Designing a minibinder against N-acetylmuramoyl-L-alanine amidase

The surface we are covering on N-acetylmuramoyl-L-alanine amidase is made mostly of loops, with a helix along one side, and it mixes aromatic and aliphatic patches with charged side chains. Our binder has 70 residues. Every structure here is a model, and each effect on binding is a computer's judgment of the predicted interface, with nothing measured.

The target sequence: MPPLNLVLAPLPYEARLQARDPATIDLIVIHCTELPDLATAREYGERVLYPQSGTGNSGHYYIDRDGSVSRYVAPERIAHHTRGYNERSIGIELVNTGRYPNWLDSRHQAMDEAYTPAQIEALQALLAALRAQLPSLRLIAGHEDLDTTQVEASDDPTRQVRRKLDPGPRFPWPQVLDACGLQRLP

The starting binder: MVLAEVPPDPAILRRILRAFGLSAEAIDFAIRFLTRGVTYFFVPTREDGDPDYVIAFDDEKGTYRLTKLN

The predicted pose of the binder on its target:
């Protein structure tokens, strides 16, 4: 396994996120950004959305198409990435277009972009490092496994599409699960 | 469900987004994307990572639609 090259790139509001005991972290949630590139994902993640708390939405780690890994939020902070699961989980975002820019169009749900070999190799190295760092870590899921909500399609109100579909059908679950030592939810 | 059709006027869009409780920084970000070719903006109203509304541009009418995501 090649060594992990991690770039620390804290979000401007990282210190305002709620703290947690790392021993409470038992879950990895795999996302794709559904955005065109890392720079766009950074712009979305660093925006303060909520004026009372001074925070926004992001994962903890971002993996670009070349396999570079950035940490935006340290594990001891609760990032806002998956409704109902944030307090117990680490969010890992792989850069991938997903359904961008037609997220809710019923005709554009295929999510056809493959994940690069470099991204998957980097993900495997990151998971190994996180397992060594977080002894309570046992579980892994896709965001789509945890949010099955359907919403009206933007192009046809008689059709429904998934609110969240990441990491999508091109994510190589068999390859990732074989080596990671984590059990996939559900 | 479409809640409103809105003229493509940045001042009106800012007023709507402010009513959702978004910060001024988030509103500036949303307006920039909505006017530069990205026709959807997901509006998060809870501090948990997932959106509850979307604002989308309707090319045929030349207006924005505000839609509730169930």
């Amino acid at each position: 396994m090649p060594p992990l090259n991690l770039v620390l790139a804290p979000l401007p509001y990282e210190a305002r996120l709620q703290a947690r005991d790392p021993a409470t972290i038992d879950l990895i949630v795999i996302h794709c950004t559904e955005l065109p590139d890392l720079a766009t994902a950074r712009e979305y993640g660093e925006r303060v959305l909520y004026p009372q708390s001074g925070t926004g939405n992001s994962g903890h780690y971002y993996i670009d198409r070349d396999g570079s890994v950035s940490r935006y939020v340290a594990p001891e902070r609760i990032a806002h990435h998956t409704r109902g699961y944030n307090e117990r989980s680490i969010g890992i975002e792989l850069v991938n277009t997903g359904r961008y820019p037609n997220w809710l169009d019923s005709r554009h749900q295929a999510m056809d972009e493959a994940y690069t070999p470099a991204q998957i190799e980097a993900l495997q190295a990151l998971l190994a490092a996180l397992r060594a760092q977080l002894p309570s870590l046992r579980l892994i899921a896709g965001h789509e496994d945890l949010d099955t909500t359907q919403v009206e399609a933007s192009d046809d109100p008689t059709r429904q599409v998934r609110r969240k579909l990441d990491p999508g059908p091109r994510f190589p679950w068999p390859q990732v699960l074989d080596a990671c030592g984590l059990q996939r939810l559900p | 469900m479409v809640l409103a059709e809105v003229p493509p006027d940045p001042a009106i869009l800012r007023r709507i987004l402010r009513a959702f409780g978004l910060s001024a920084e988030a509103i500036d970000f949303a307006i920039r994307f909505l006017t530069r070719g990205v026709t959807y903006f997901f509006v998060p109203t809870r501090e948990d990572g997932d959106p509850d509304y979307v604002i989308a541009f309707d090319d045929e009418k030349g207006t924005y639609r505000l839609t509730k995501l169930n």

At the outset, the binder's second helix lies against the target's Glu43, Tyr44 and Arg47. Its first strand covers the target's Trp103 and Leu104, and an acidic loop wraps around the target's Arg83. Each round mutates the binder and compares the result with the baseline, the best design so far.

Round 1. We put valine in place of Met1 and tyrosine in place of Phe33, and predicted affinity rises. Valine only grazes the target's Glu152, as methionine did. Tyr33, on the second helix, keeps the old ring's packing against the target's Tyr44 and adds a hydrogen bond to its Glu43. That hydroxyl is the likelier explanation, though neither mutation is tested alone. Both enter the baseline.

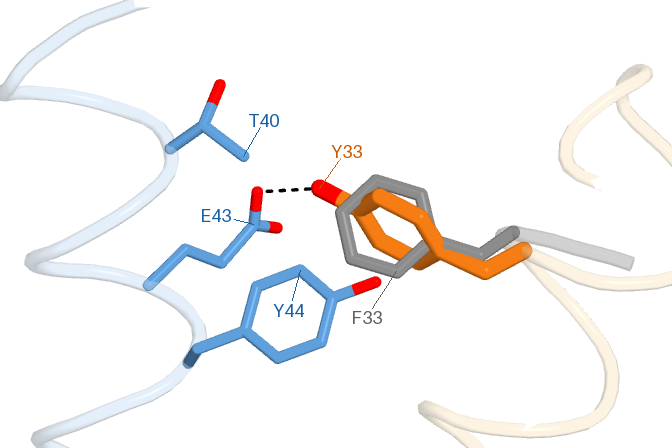
Tyrosine in place of Phe33 beside the target's Thr40, Glu43 and Tyr44, with the old side chain gray, the new one orange and target residues blue. Each close-up shows one of several predicted models, with close polar atoms joined by dashes; the text goes by what most predictions agree on, which may be fewer bonds.

Round 2. With asparagine in place of Ala26 and lysine in place of Tyr40, predicted binding is greatly reduced. The model cannot place this binder reliably, so we have only the old contacts. Ala26 rests on the target's Leu49, while Tyr40, in the first strand, lies against its Asn102, Trp103, Leu104 and Ser154. A flexible, charged chain may be a poor substitute for that ring, but either mutation could be responsible.

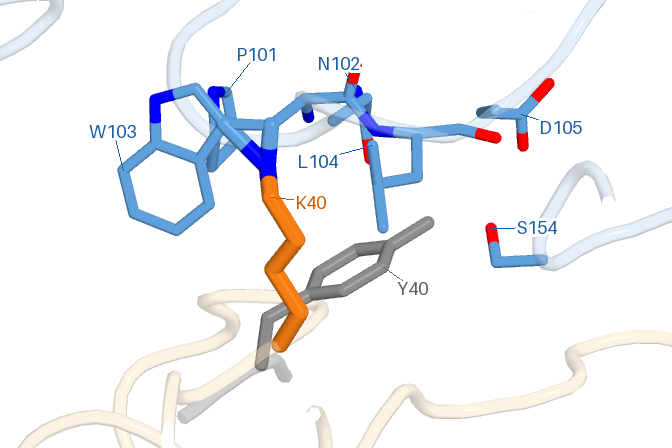
Lysine in place of Tyr40, with the target's Asn102, Trp103, Leu104 and Ser154.

Round 3. Histidine in place of Tyr40 is predicted to boost binding. The smaller ring packs against the same four target residues, keeps the hydrogen bond to Ser154 and adds one to the backbone of Leu104. Next door, the binder's Thr39 gains hydrogen bonds to the target's Pro101 backbone and Asn102. The site seems to suit a compact ring with polar atoms, and His40 is carried forward.

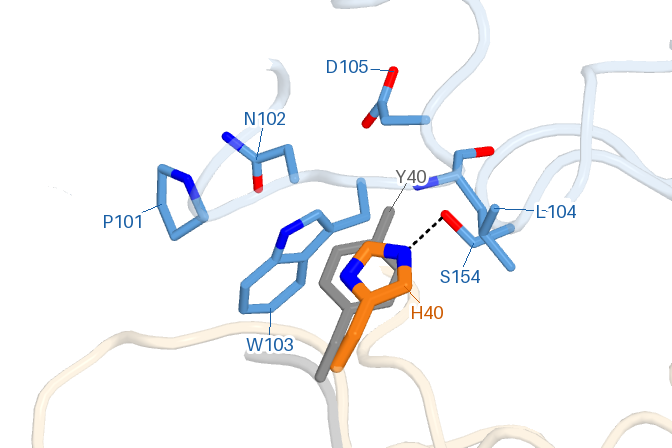
Histidine in place of Tyr40, with the target's Asn102, Trp103, Leu104 and Ser154.

Round 4. Glutamate in place of Asp50 leaves predicted binding essentially unchanged. In the binder's acidic loop, both residues form a salt bridge with the target's Lys164 and a hydrogen bond with its His143, although glutamate gives up one hydrogen bond to the backbone of its Arg83. Keeping the charge apparently makes the extra length tolerable. Asp50 stays.

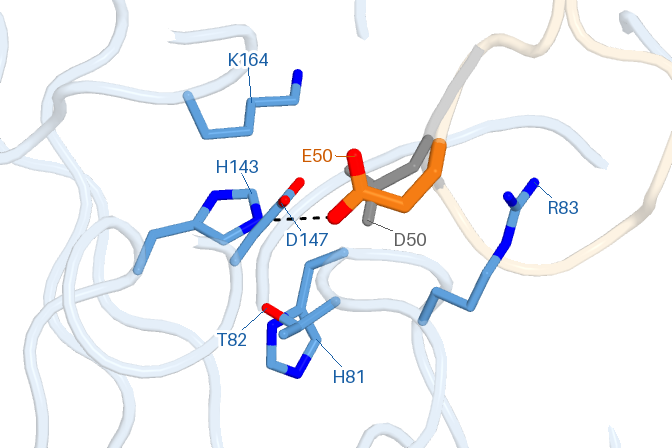
Glutamate in place of Asp50, with the target's Arg83, His143, Asp147 and Lys164.

Round 5. Now we try leucine in place of Tyr33 and tyrosine in place of Asp50. Predicted affinity falls sharply, and no dependable pose emerges. Leucine cannot make Tyr33's hydrogen bond to the target's Glu43, and tyrosine cannot make Asp50's salt bridge to the target's Lys164. Either loss could matter.

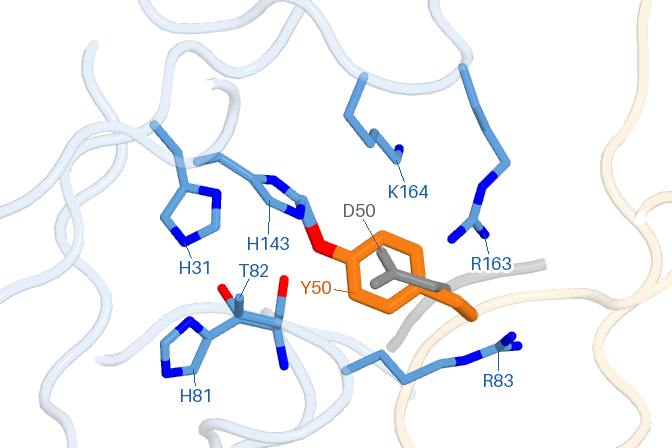
Tyrosine in place of Asp50, with the target's Arg83, His143 and Lys164.

Round 6. Tyrosine in place of Phe29, together with tyrosine in place of Asp59, is predicted to diminish binding severely. Again the binder's placement is uncertain. In the baseline, Phe29 lies against the target's Glu43, Tyr44 and Arg47, and Asp59 pairs with its Arg107. The added hydroxyl at 29 may fit badly, or the missing charge at 59 may be costly.

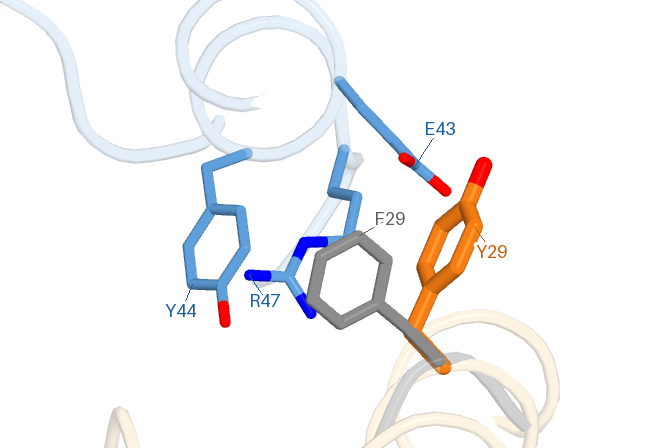
Tyrosine in place of Phe29, with the target's Glu43, Tyr44 and Arg47.

Round 7. We put glutamine in place of Phe41 and aspartate in place of Pro51, and predicted binding is much reduced. Both original residues only brush the target. Gln41 gains a hydrogen bond to the target's Tyr44, while Asp51 makes no lasting contact, and the binder's Thr39 and Asp50 each lose a hydrogen bond. These shifts hardly explain so large a drop. Perhaps the phenylalanine and proline support the binder's own shape.

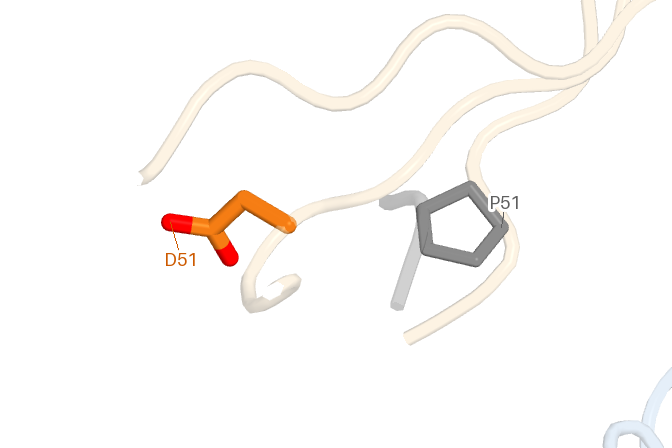
Aspartate in place of Pro51, with the old binder laid onto the new pose and no target residue near enough to draw.

Round 8. With glycine in place of Val2 and tyrosine in place of Asn70, predicted binding is improved. Position 2 loses its faint touch on the target's Glu152. At the binder's other end, where asparagine hardly reached the target's Arg83 and Arg163, tyrosine packs against both and hydrogen bonds to Asp147 and Arg163. Aromatic rings sit well against arginine, so Tyr70 probably drives the gain, though it is not isolated. Both mutations join the baseline.

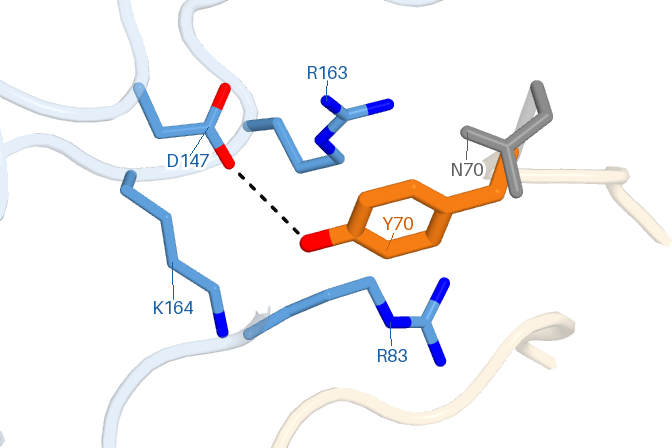
Tyrosine in place of Asn70, with the target's Arg83, Asp147, Arg163 and Lys164.

Round 9. Here we have leucine in place of Phe29 and phenylalanine in place of Thr67, and predicted affinity falls steeply. Leu29 still touches the target's Glu43, Tyr44 and Arg47, and Phe67, in the third strand, gains packing against its Glu152 and Ser154. Elsewhere, the binder's Arg36 loses its salt bridge to the target's Glu43, and Tyr70 slips off the target's Arg83. The contacts at the mutated sites do not explain the result.

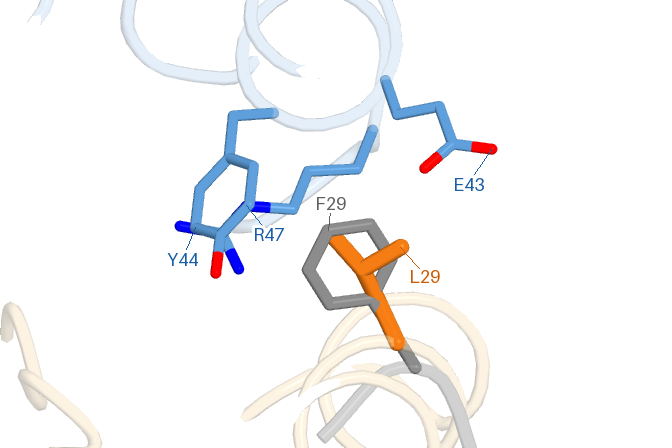
Leucine in place of Phe29, with the target's Glu43, Tyr44 and Arg47.

Round 10. Proline in place of Leu3, combined with leucine in place of Phe29, is predicted to diminish binding greatly. There is no trustworthy pose to inspect. Leu3 has no regular contact with the target, so suspicion falls on losing the ring at 29, although proline could also disturb the binder's backbone.

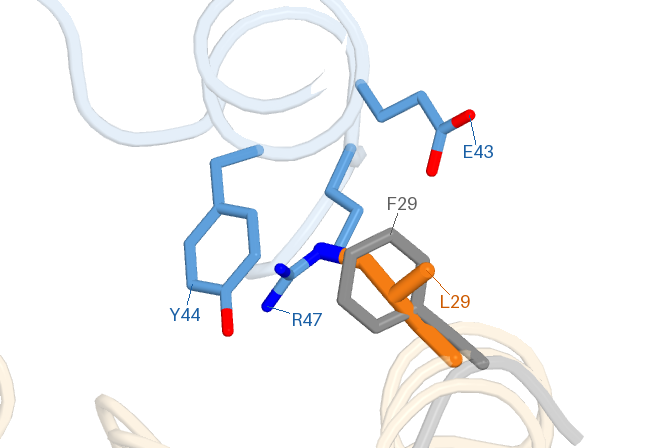
Leucine in place of Phe29, shown near the target's Glu43, Tyr44 and Arg47.

Round 11. We put glutamate in place of Asp50 and leucine in place of Val54, and predicted binding is reduced. Glu50 keeps the salt bridge to the target's Lys164 and reaches its Thr82 and His143, but also approaches its like-charged Asp147. Leu54, in the second strand, packs against the target's Leu104 just as valine does. Since glutamate alone was neutral, the bulkier leucine is a reasonable suspect, but the baseline has changed since that test.

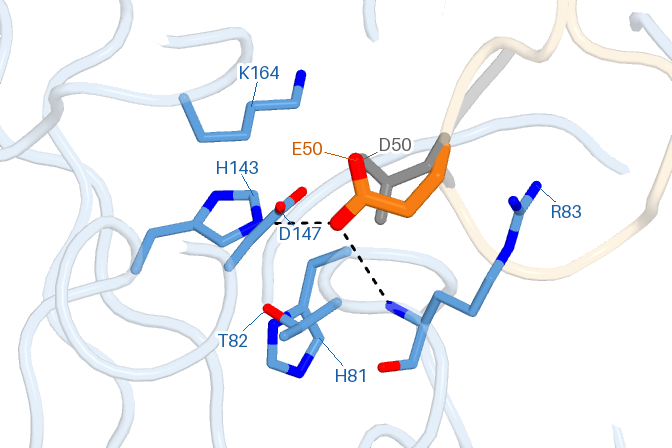
Glutamate in place of Asp50, with the target's Thr82, Arg83, His143, Asp147 and Lys164.

Round 12. With alanine in place of both Glu25 and Val38, predicted affinity falls a long way. The model finds no convincing arrangement for the complex. Glu25 has no stable target contact in the baseline, whereas Val38 nestles against the target's Tyr100 and Trp103. Alanine may be too small to cover those rings, though the pairing leaves that unproven.

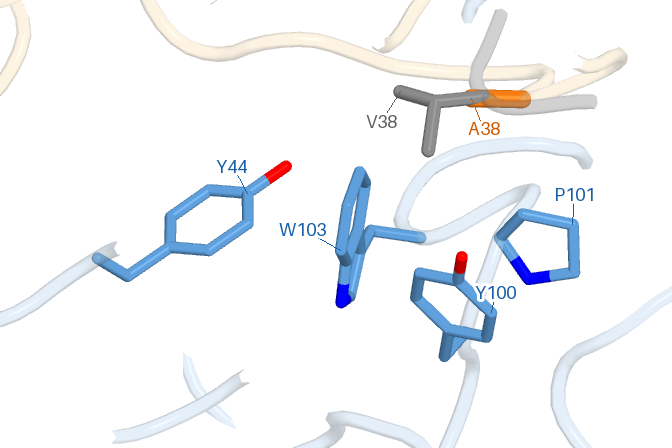
Alanine in place of Val38, laid onto the earlier design's pose, with the target's Tyr44, Tyr100, Pro101 and Trp103.

Round 13. Leucine in place of Phe29, on its own, is predicted to diminish binding sharply. Leucine keeps the target's Glu43 and Arg47 but loses Tyr44, and the binder's Arg36 again loses its salt bridge. So this mutation alone is enough for a large drop. Because leucine does touch Tyr44 in round 9, that one contact cannot be the whole story. More likely, the broad, flat ring seats the binder's helix in a way a branched chain cannot.

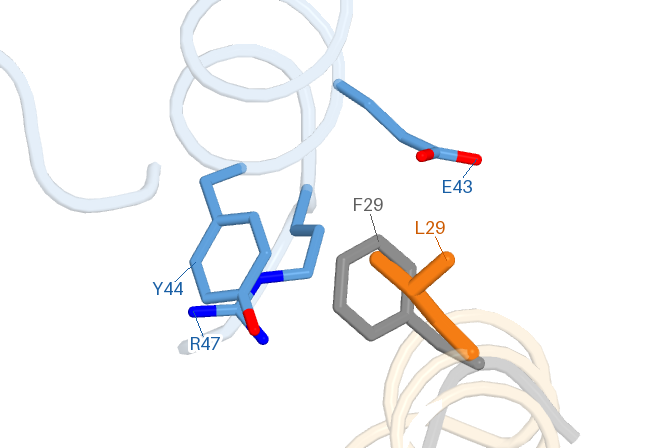
Leucine as the sole mutation, in place of Phe29, with the target's Glu43, Tyr44 and Arg47.

Round 14. We pair leucine in place of Phe29 with asparagine in place of Arg46, and predicted binding is heavily reduced. Leu29 again misses the target's Tyr44. In the binder's loop, Asn46 keeps the backbone hydrogen bond to the target's Tyr50, while shedding both the packing and the like-charge encounter with its Arg83. Any relief from repulsion fails to offset the leucine, and we learn little about Asn46 itself.

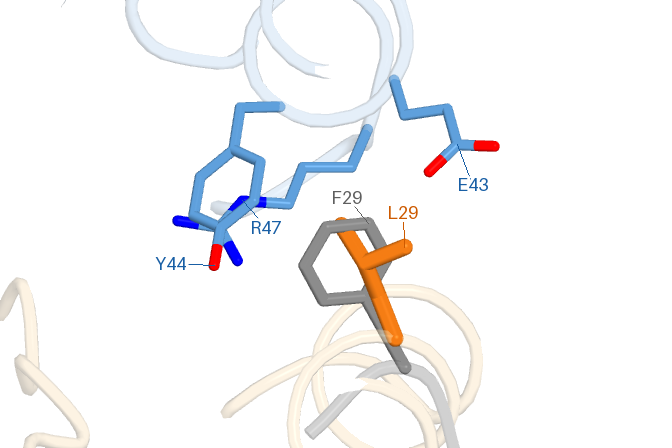
Leucine in place of Phe29, next to the target's Glu43, Tyr44 and Arg47.

Round 15. With phenylalanine in place of Thr67 and serine in place of Tyr70, predicted affinity falls markedly. Phe67 again packs against the target's Glu152 and Ser154. Serine scarcely reaches the target's Arg83 and Arg163, and the tyrosine's hydrogen bonds are gone. This supports a role for Tyr70, although Phe67 appears only in much poorer designs and may share the blame.

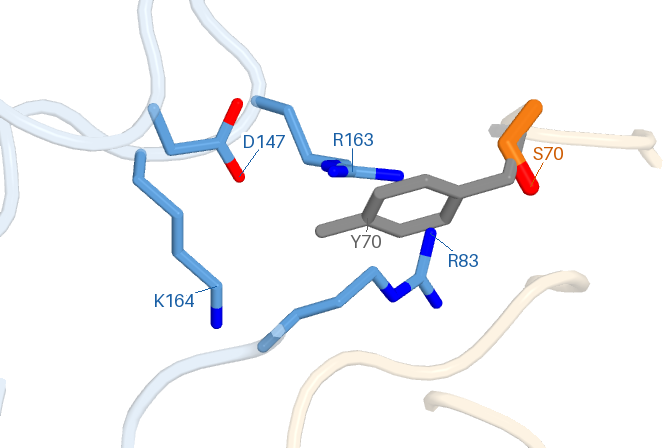
Serine in place of Tyr70, with the target's Arg83, Asp147, Arg163 and Lys164.

Round 16. Leucine in place of both Pro44 and Asp48 is predicted to diminish binding drastically, leaving the pose unresolved. In the baseline, Pro44 rests on the target's Leu49 and Tyr50, and Asp48 forms a salt bridge with its Arg83. The pair removes a backbone constraint and a complementary charge from one loop, and we cannot separate their costs.

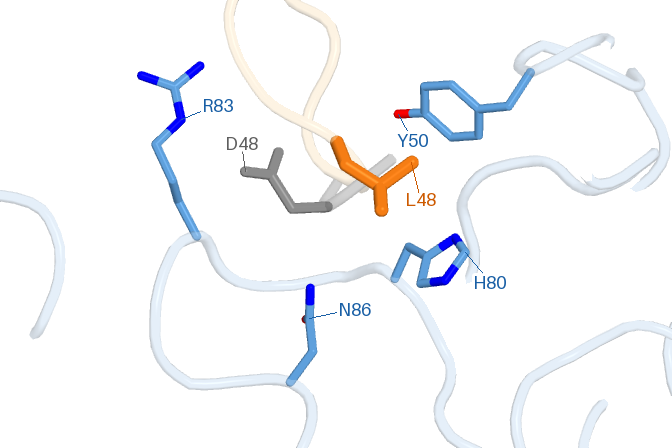
Leucine in place of Asp48, with the target's Tyr50, His80, Arg83 and Asn86.

Round 17. We put phenylalanine in place of Asp59 and aspartate in place of Glu60, and predicted binding is far lower. Both original loop residues form salt bridges with the target's Arg107, and neither replacement holds any contact. Phenylalanine has no charge, and aspartate may be too short to reach from position 60.

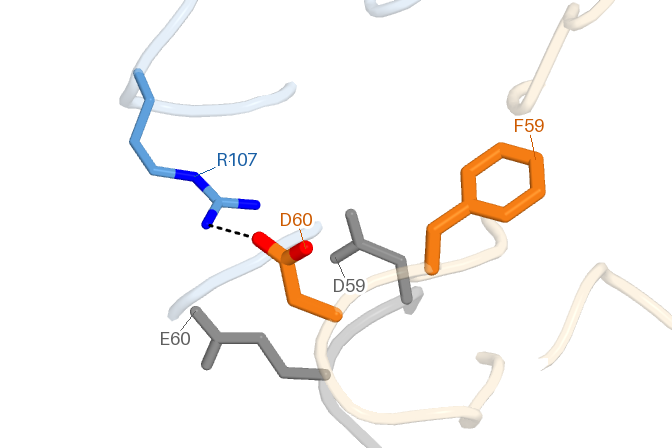
Phenylalanine in place of Asp59 and aspartate in place of Glu60, with the target's Arg107.

Round 18. With alanine in place of Arg32 and phenylalanine in place of Glu60, predicted affinity falls. Each mutation removes a salt bridge, Arg32's to the target's Glu43 and Glu60's to its Arg107, and neither new side chain finds a partner. The drop is milder than in round 17, perhaps partly because Asp59 remains. We keep the baseline.

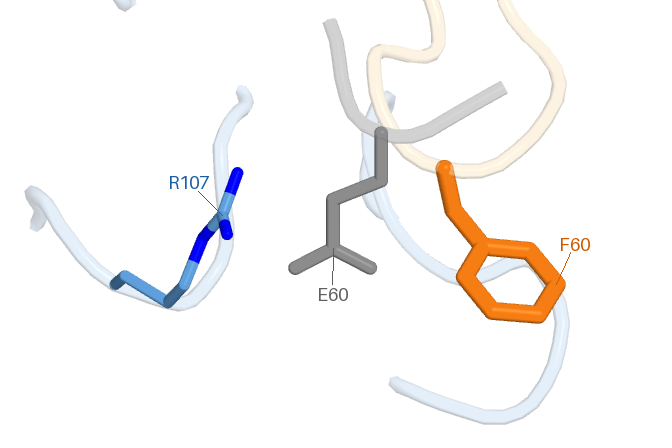
Phenylalanine in place of Glu60, with the target's Arg107.

The best design is therefore the one from round 8, carrying Val1, Gly2, Tyr33, His40 and Tyr70. Its predicted binding is greatly improved over the start, and its interface is modelled with confidence.

Its sequence: VGLAEVPPDPAILRRILRAFGLSAEAIDFAIRYLTRGVTHFFVPTREDGDPDYVIAFDDEKGTYRLTKLY

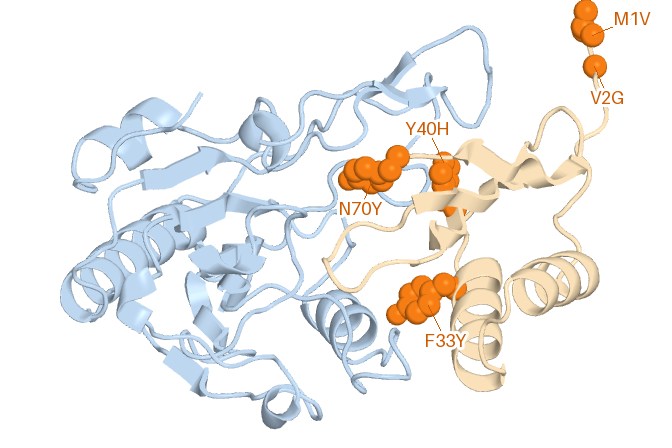
The final complex, with the target pale blue, the binder pale orange and the side chains that differ from the start as orange spheres.

So what does this target want? The clearest preferences in the predictions come from single mutations: phenylalanine over leucine at binder position 29, against the target's Glu43, Tyr44 and Arg47, and histidine over tyrosine at 40, beside its Trp103, Leu104 and Ser154. On the evidence of paired mutations, they also favor tyrosines that both pack and hydrogen bond, at 33 by the target's Glu43 and Tyr44, and at 70 by its Arg83, Asp147 and Arg163.

Around those rings, the predictions favor matched charges: binder acids at 48 and 50 for the target's Arg83 and Lys164, Asp59 and Glu60 for its Arg107, and arginines at 32 and 36 for its Glu43. They also lean toward keeping the binder's Val38, Pro44 and Val54 on their nonpolar patches. Avoid shrinking the rings to aliphatic or small polar side chains, trading salt bridges for hydrophobic bulk, or assuming that residues with little target contact, such as the binder's Phe41 and Pro51, are free to change.